Side-chain changes in a minibinder against a bacterial nucleotidyl transferase domain

The target is a bacterial polymerase nucleotidyl transferase domain-containing protein.

Target sequence: MDQRQIEKPIKKFLSSIPKHVKVEKVVLFGSFSKNKATTASDIDVFIVSNSFIKWDEDKRLDMLYKASRFIEPEIHPWGITLDEWQSANEFSLIGQARKKGKSINYDP

Starting minibinder sequence: MPEDEFDFEERKRAYRLYREAMKKLDERADEGDDEAYKEERSLLRRVMYALLKDPANLEEARRIFRRYLA

In silico complex, binder last:
Amino acid sequence: MDQRQIEKPIKKFLSSIPKHVKVEKVVLFGSFSKNKATTASDIDVFIVSNSFIKWDEDKRLDMLYKASRFIEPEIHPWGITLDEWQSANEFSLIGQARKKGKSINYDP
Amino acid sequence: MPEDEFDFEERKRAYRLYREAMKKLDERADEGDDEAYKEERSLLRRVMYALLKDPANLEEARRIFRRYLA
């Protein structure tokens, strides 16, 4: 599945995020790095937003998973701040996504 | 660390273990019971969040995730 085939599910997910959460970056990771994704492959995505600064991690994920419900393929989002995005160790999953991840440009 | 490619592959494997552990908790929960295993889910989420940012937590994360796979 190429990037164009997942744009519609991602757009639907992003449209379901509450409007007061200002999404700044959307970066794919996970199955797209393998080239061996099956038809049931999940979409792993970082949602970068400074709206998350005052939110603990469970609160971020609870909101994001509610926004991802009923979308195929499954979307597994991770909400992080710009500082977390920039400061993550370069060998971490965030750090590797910063270097090699696929950014999605979209107009919500 | 001298083997960046090995470290990245091991972190991807740890992420898959996390996904499998969460799936096991979902299988144990009654349909529509959003509160089932809330503490366990929160622990797994926090461990995975730490691993997303810092590779130094890899072996501890794997140990925790494996508790739910057996």
């Amino acid at each position: 599945m190429d990037q164009r085939q997942i744009e519609k599910p991602i757009k639907k997910f992003l449209s379901s995020i509450p409007k007061h959460v200002k999404v700044e970056k959307v970066v794919l990771f996970g199955s797209f790095s393998k080239n061996k994704a099956t038809t049931a492959s999940d979409i792993d995505v970082f949602i970068v937003s400074n709206s998350f600064i005052k939110w603990d991690e469970d609160k971020r994920l609870d909101m994001l998973y509610k926004a991802s419900r009923f979308i195929e393929p499954e979307i597994h989002p991770w909400g992080i701040t710009l500082d977390e995005w920039q400061s993550a160790n370069e060998f971490s999953l965030i750090g590797q996504a910063r270097k090699k991840g696929k950014s999605i440009n979209y107009d919500p | 660390m001298p083997e960046d490619e090995f470290d990245f592959e091991e972190r991807k494997r740890a992420y898959r273990l996390y996904r499998e552990a969460m799936k096991k908790l979902d299988e144990r929960a009654d349909e529509g019971d959003d509160e089932a295993y809330k503490e366990e889910r929160s622990l797994l989420r926090r461990v995975m969040y730490a691993l997303l940012k810092d590779p130094a937590n890899l072996e501890e994360a794997r140990r925790i995730f494996r508790r739910y796979l057996a």

All structures and binding outcomes described here are computed, not measured.

The first variant carries D4→A and M48→R. Binder D4, in a loop, rests against target F91, and M48, in helix 2, against target W78. Of the variant and the parent sequence (the best design so far, here the starting one), the parent is predicted to be much the better binder. No reliable placement emerges for the variant, though arginine's charge may be unwelcome at a nonpolar contact.

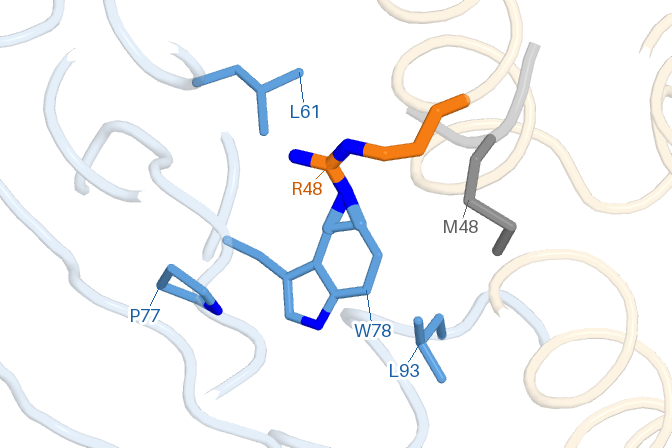
M48→R is shown near target L61, W78 and L93, with the old side chain gray, the new one orange and target residues blue. Here and below, any dashes link polar atoms that lie close in one sampled model; the description keeps to bonds found in a majority of the models.

The next variant makes Y49→F and L52→I in helix 2. Y49 lies against target E57, L61 and W78 and hydrogen-bonds to the G79 backbone, while L52 nestles among target F46, W78, L93 and I94. These changes are expected to lower affinity sharply. The binder shifts, leaving F49 only target E57 and I52 only target W78. The missing hydroxyl and the earlier branching of isoleucine could each spoil the fit.

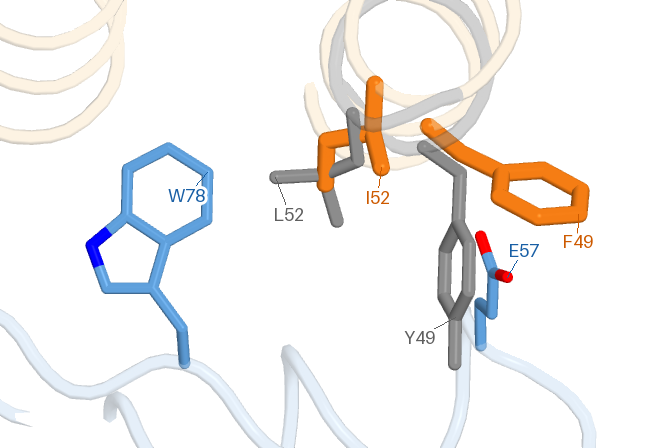
L52→I and Y49→F appear with target E57 and W78, the old binder laid onto the new pose.

Y15→S, R19→I and R46→E come together. In helix 1, Y15 contacts target F29 and L93 and hydrogen-bonds to target D44 and W78, and R19 hydrogen-bonds to target H76. In helix 2, R46 forms a salt bridge with target D58. Given these changes, the binder is predicted to bind worse. S15 merely grazes target L93, I19 meets H76 without a hydrogen bond, and E46 has no stable partner. Serine is probably too small to replace the ring, and glutamate ill suited to an acidic surface.

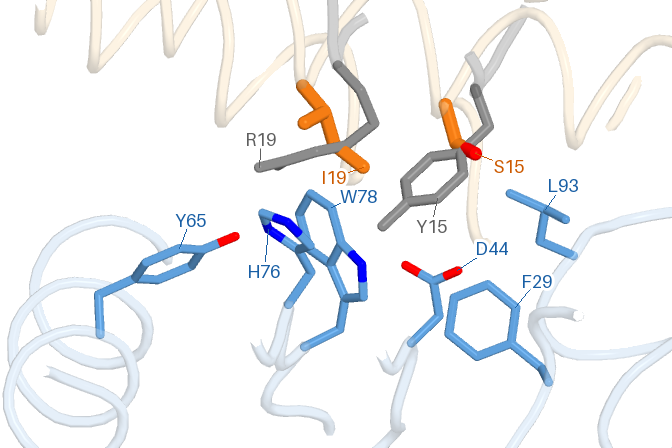
Y15→S and R19→I appear with target F29, D44, H76, W78 and L93.

Another variant combines D4→N, F8→L and Y15→W. D4 touches target F91, F8 in helix 1 covers target L93 and Q96, and Y15 reaches target F29 and D44. So edited, the binder is expected to bind far less strongly. N4 and L8 make no lasting contact, and W15 lies against target H76 and W78, away from F29 and D44. A larger ring apparently does not reproduce tyrosine's fit.

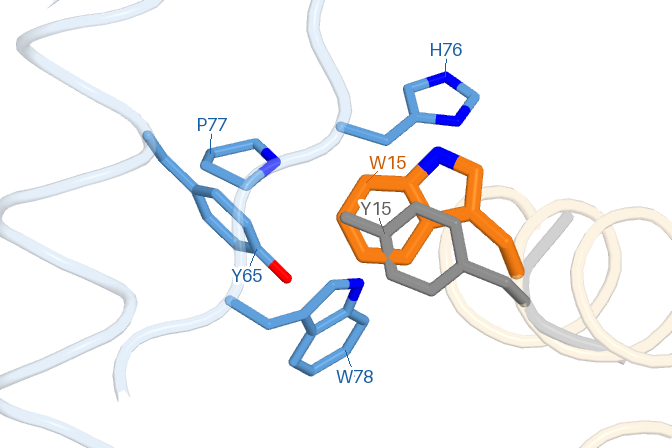
Y15→W appears with target H76 and W78, the old binder laid onto the new pose.

Y15→V is next tried with R45→W and K53→S. Besides the tyrosine on target W78, this replaces two helix 2 residues with salt bridges, R45 to target D58 and D62, and K53 to target E57 and E84. According to the prediction, the binder becomes much worse at holding the target. With no dependable pose, the cause cannot be separated among the three changes.

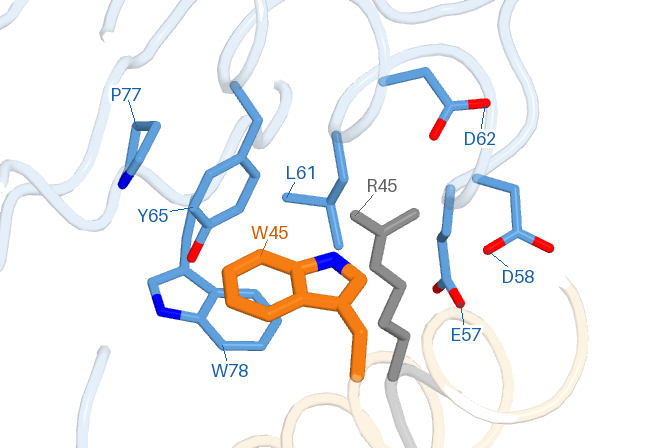
R45→W appears with target D58, L61 and D62, the variant laid onto the earlier pose.

Y15→M, R19→H and M48→L alter the residues facing target D44, H76 and W78, respectively. Of parent and variant, the predicted better binder is the parent, by a wide margin. All three new residues touch target W78, and M15 keeps target F29 and L93, but the hydrogen bonds from positions 15 and 19 vanish and the binder moves. Nonpolar contact alone seems insufficient here.

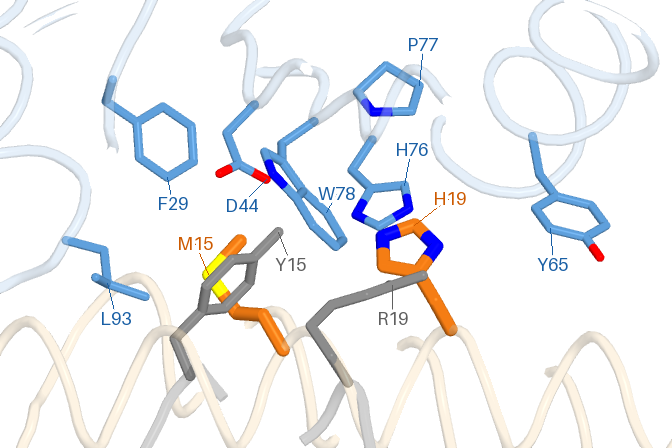
Y15→M and R19→H appear with target F29, D44, H76 and W78.

R11→L is paired with K53→Q. R11, in helix 1, lies along target F91, S92 and L93 and hydrogen-bonds to the F91 backbone, while K53 bridges target E57 and E84. The pair is expected to raise affinity, and the variant becomes the parent sequence. L11 stays against target S92 and L93, and Q53 gives up both salt bridges but keeps a backbone hydrogen bond to target N89. Leucine may suit its nonpolar neighbor better than arginine does, although neither change is tested alone.

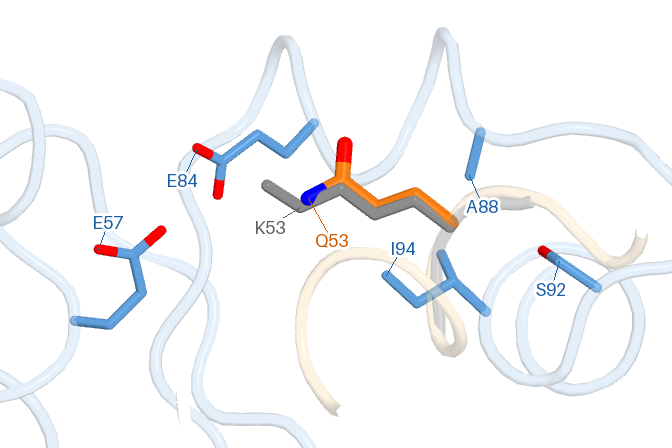
K53→Q appears with target E57, E84 and S92.

In this parent, Y49→R and Q53→L replace the ring lying across target L61 and W78 and the residue bonded to target N89. The model suggests that the binder will bind much worse. It shifts, R49 touches only target E57, and L53 has no stable contact. A charge complementary to E57 seems a poor trade for the ring.

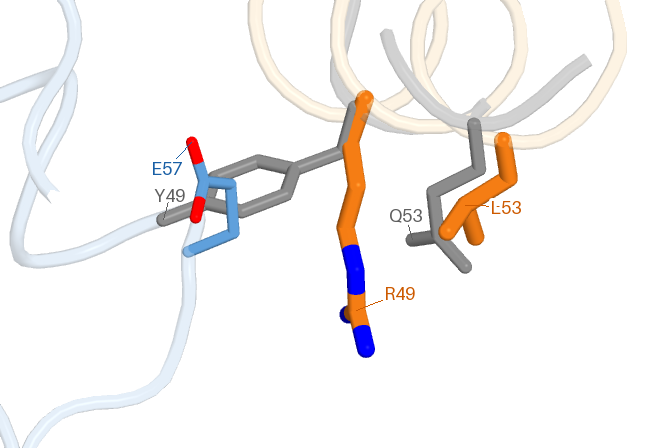
Y49→R and Q53→L appear with target E57, the old binder laid onto the new pose.

D33→G, M48→A and Y49→F change a loop residue with no regular target contact and two residues lying on target W78. With these changes, the binder is predicted to bind less strongly. G33 remains uninvolved, A48 still touches W78, and F49 contacts target E57, W78, I80 and E84. Phenylalanine cannot hydrogen-bond to the target's G79 backbone, a plausible cost in both variants containing it.

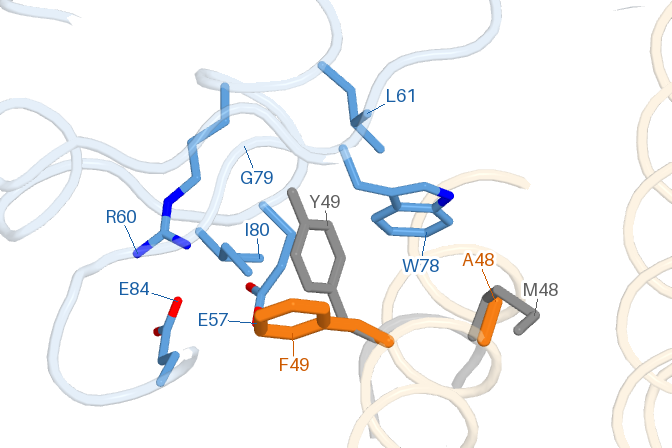
Y49→F and M48→A appear with target E57, W78, G79 and I80.

E3→A and F8→E alter a loop residue with no steady partner and the ring on target L93 and Q96. The prediction is that they make the binder better at holding the target, and both pass into the parent sequence. A3 just brushes target F91, and E8 target Q96 and K100. Such light contacts explain little, though the nearby target lysines K34 and K100 may favor a negative charge.

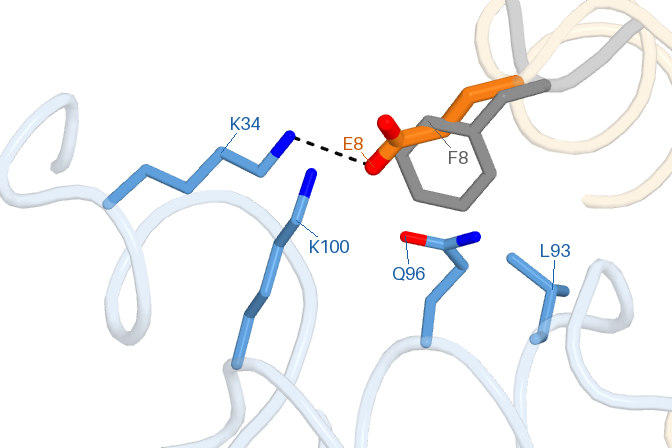
F8→E appears with target K34, L93, Q96 and K100.

M48→Y, Y49→N and L52→W change three residues gathered around target W78. Between parent and variant, the computed advantage lies with the parent. Y48 contacts target L61 and W78, N49 retreats to target E57, and W52 keeps leucine's nonpolar partners. The binder shifts, however, and its Y15 loses target F29 and the hydrogen bond to D44. The redistributed bulk may misalign helix 1.

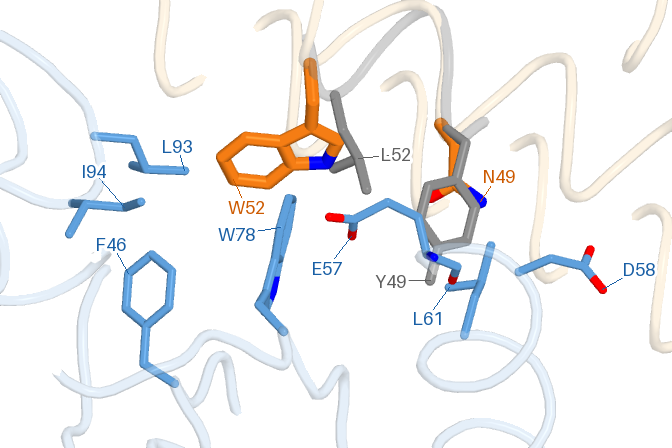
L52→W and Y49→N appear with target F46, E57, W78 and I94, the old binder laid onto the new pose.

D4→E and M48→A replace residues touching target F91 and W78, respectively. They are expected to lower affinity. E4 gains a salt bridge to target K100, but A48 only skims target L61 and W78, and a shift again draws binder Y15 off target F29. Both variants with A48 fare worse, hinting that methionine's length matters.

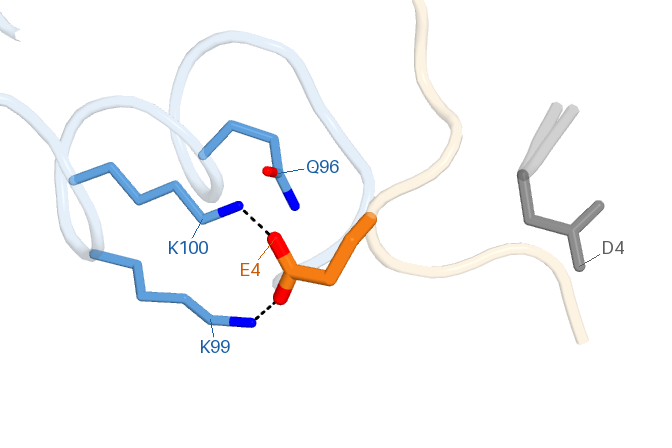
D4→E appears with target Q96, K99 and K100, the old binder laid onto the new pose.

R45→K, R46→K and Y49→L fall along helix 2, where R45 bridges target D58 and D62, R46 now only grazes target E57, and Y49 bonds to target G79. Given all three, the binder is predicted to bind far worse. In a shifted pose, K45 keeps only the D62 bridge, K46 has no stable contact, and L49 misses target W78 and G79. Preserving charge and hydrophobicity apparently does not preserve the fit.

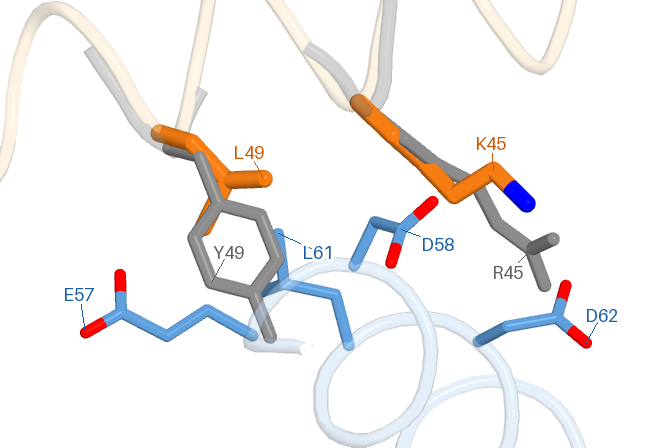
Y49→L and R45→K appear with target E57, D58, L61 and D62, the old binder laid onto the new pose.

Y15→I and R19→L are combined with P55→Y. Y15 hydrogen-bonds to target D44 and W78, R19 now bridges target D42 and D44, and P55, in helix 3, sits against target N89, F91 and S92. Thus edited, the binder is expected to bind much less strongly. I15 touches only target L93, L19 only H76, and Y55 only F91. The two aliphatic residues leave the target's aspartates without these polar partners, probably at a cost.

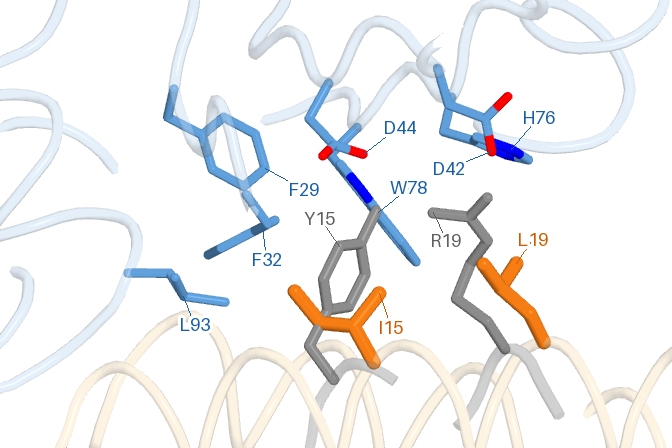
Y15→I and R19→L appear with target D42, D44, H76 and L93.

R45→N and D54→R replace the arginine bridging target D58 and D62 and a loop residue grazing target N89 and S92. According to the prediction, the binder becomes worse at holding the target. The pose changes, R54 finds no partner, and N45 hydrogen-bonds to target D58 but loses D62. A short, neutral side chain probably cannot serve both aspartates.

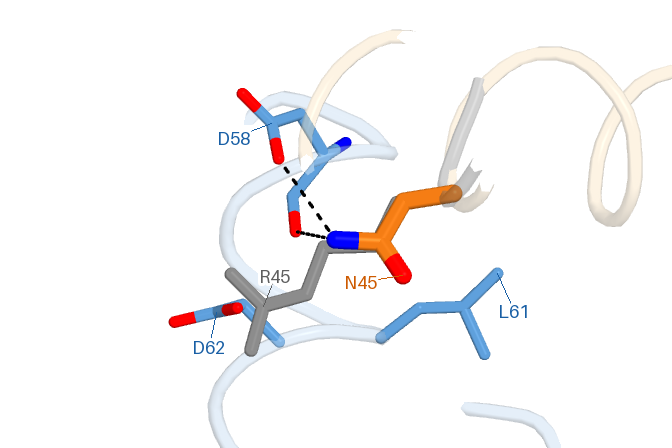
R45→N appears with target D58, L61 and D62, the old binder laid onto the new pose.

G32→I, D34→E and R46→K alter a loop residue and a helix 2 residue that lack regular target contacts, along with the arginine grazing target E57. Of the two sequences, the predicted better binder is the variant, which becomes the parent. I32 and E34 stay uninvolved, K46 settles against target E57, and binder R41 gains a salt bridge to target D62. Helix 2 may sit better on this acidic surface, but K46 also occurs in a much poorer variant and cannot take sole credit.

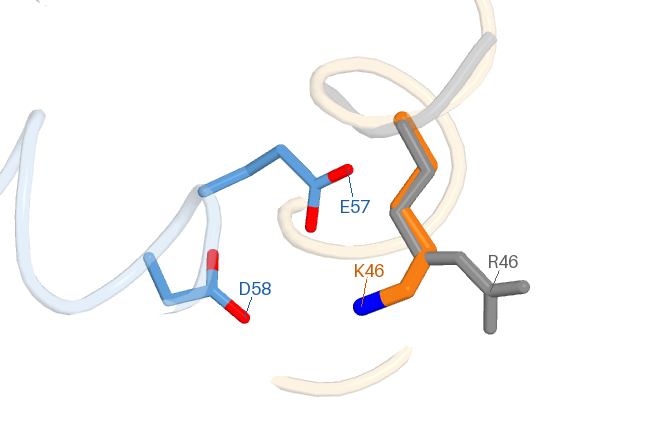
R46→K appears with target E57 and D58.

R41→V, K46→H and L51→N replace helix 2 residues that bridge target D62, lie against target E57 and skim target S92. They are expected to lower affinity greatly. V41 loses contact, H46 hydrogen-bonds to E57, and N51 still skims S92. Removing two positive charges opposite an acidic helix is a likely cause.

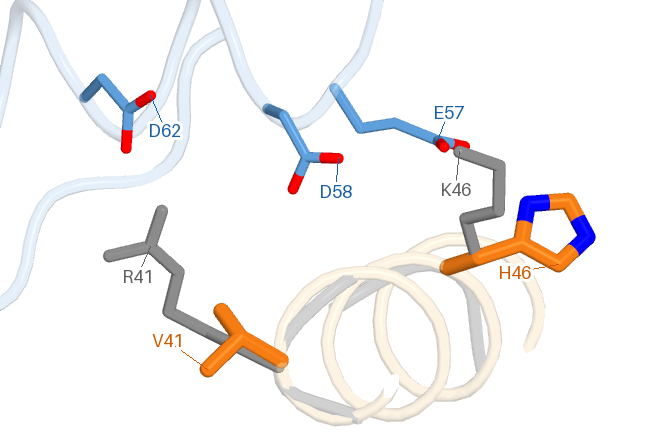
K46→H and R41→V appear with target E57, D58 and D62.

D4→L and Y49→L replace a residue now barely reaching target F91 and the tyrosine spanning target E57, L61, W78 and G79. With them, the binder is predicted to bind worse. L4 makes no lasting contact, L49 keeps only target W78, and binder R45 swaps target D58 and D62 for E57. Like every replacement tried at position 49, leucine loses the G79 hydrogen bond, which may help position helix 2.

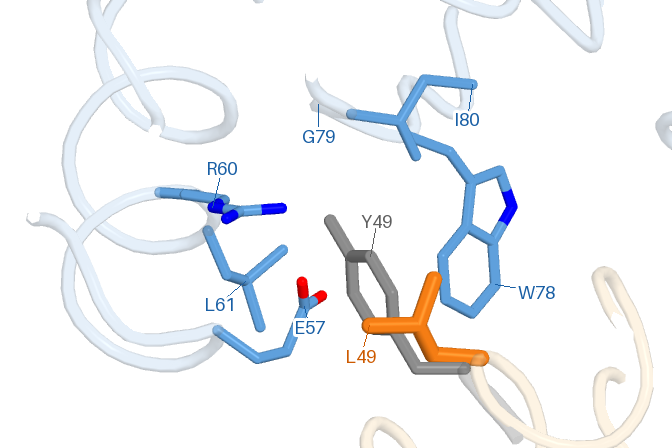
Y49→L appears with target E57, L61, W78 and G79.

The best design overall carries E3→A, F8→E, R11→L, G32→I, D34→E, R46→K and K53→Q. It is predicted to bind far better than the starting design, through a confidently modelled interface in which binder E8 forms salt bridges with target K34 and K100.

Final minibinder sequence: MPADEFDEEELKRAYRLYREAMKKLDERADEIDEEAYKEERSLLRKVMYALLQDPANLEEARRIFRRYLA

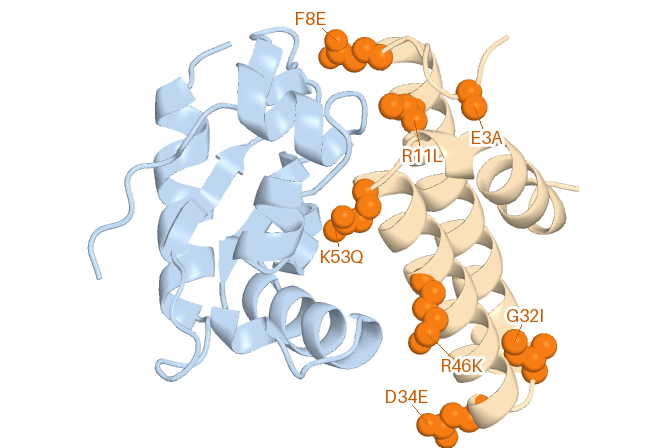
The final complex is shown with the target pale blue, the binder pale orange and the side chains that differ from the start as orange spheres.

The predictions favor a binder built around target W78. They call for tyrosine at position 15, hydrogen-bonded to target D44 and W78, and at 49, bonded to the target's G79 backbone, with M48 beside the W78 ring and L52 among target F46, L93 and I94. Around this center they favor complementary charge: R19 toward target D42 and D44, R41, R45 and K46 toward the acidic helix bearing target E57, D58 and D62, and E8 toward the target's lysines. At the edge, L11 and P55 cover target F91 to L93, and a neutral Q53 suffices. Because changes always come in groups, these preferences are inferences. The predictions argue against replacing either of these tyrosines, reshaping positions 48 and 52, or removing positive charge opposite the acidic helix, even when the replacement makes a new contact of its own.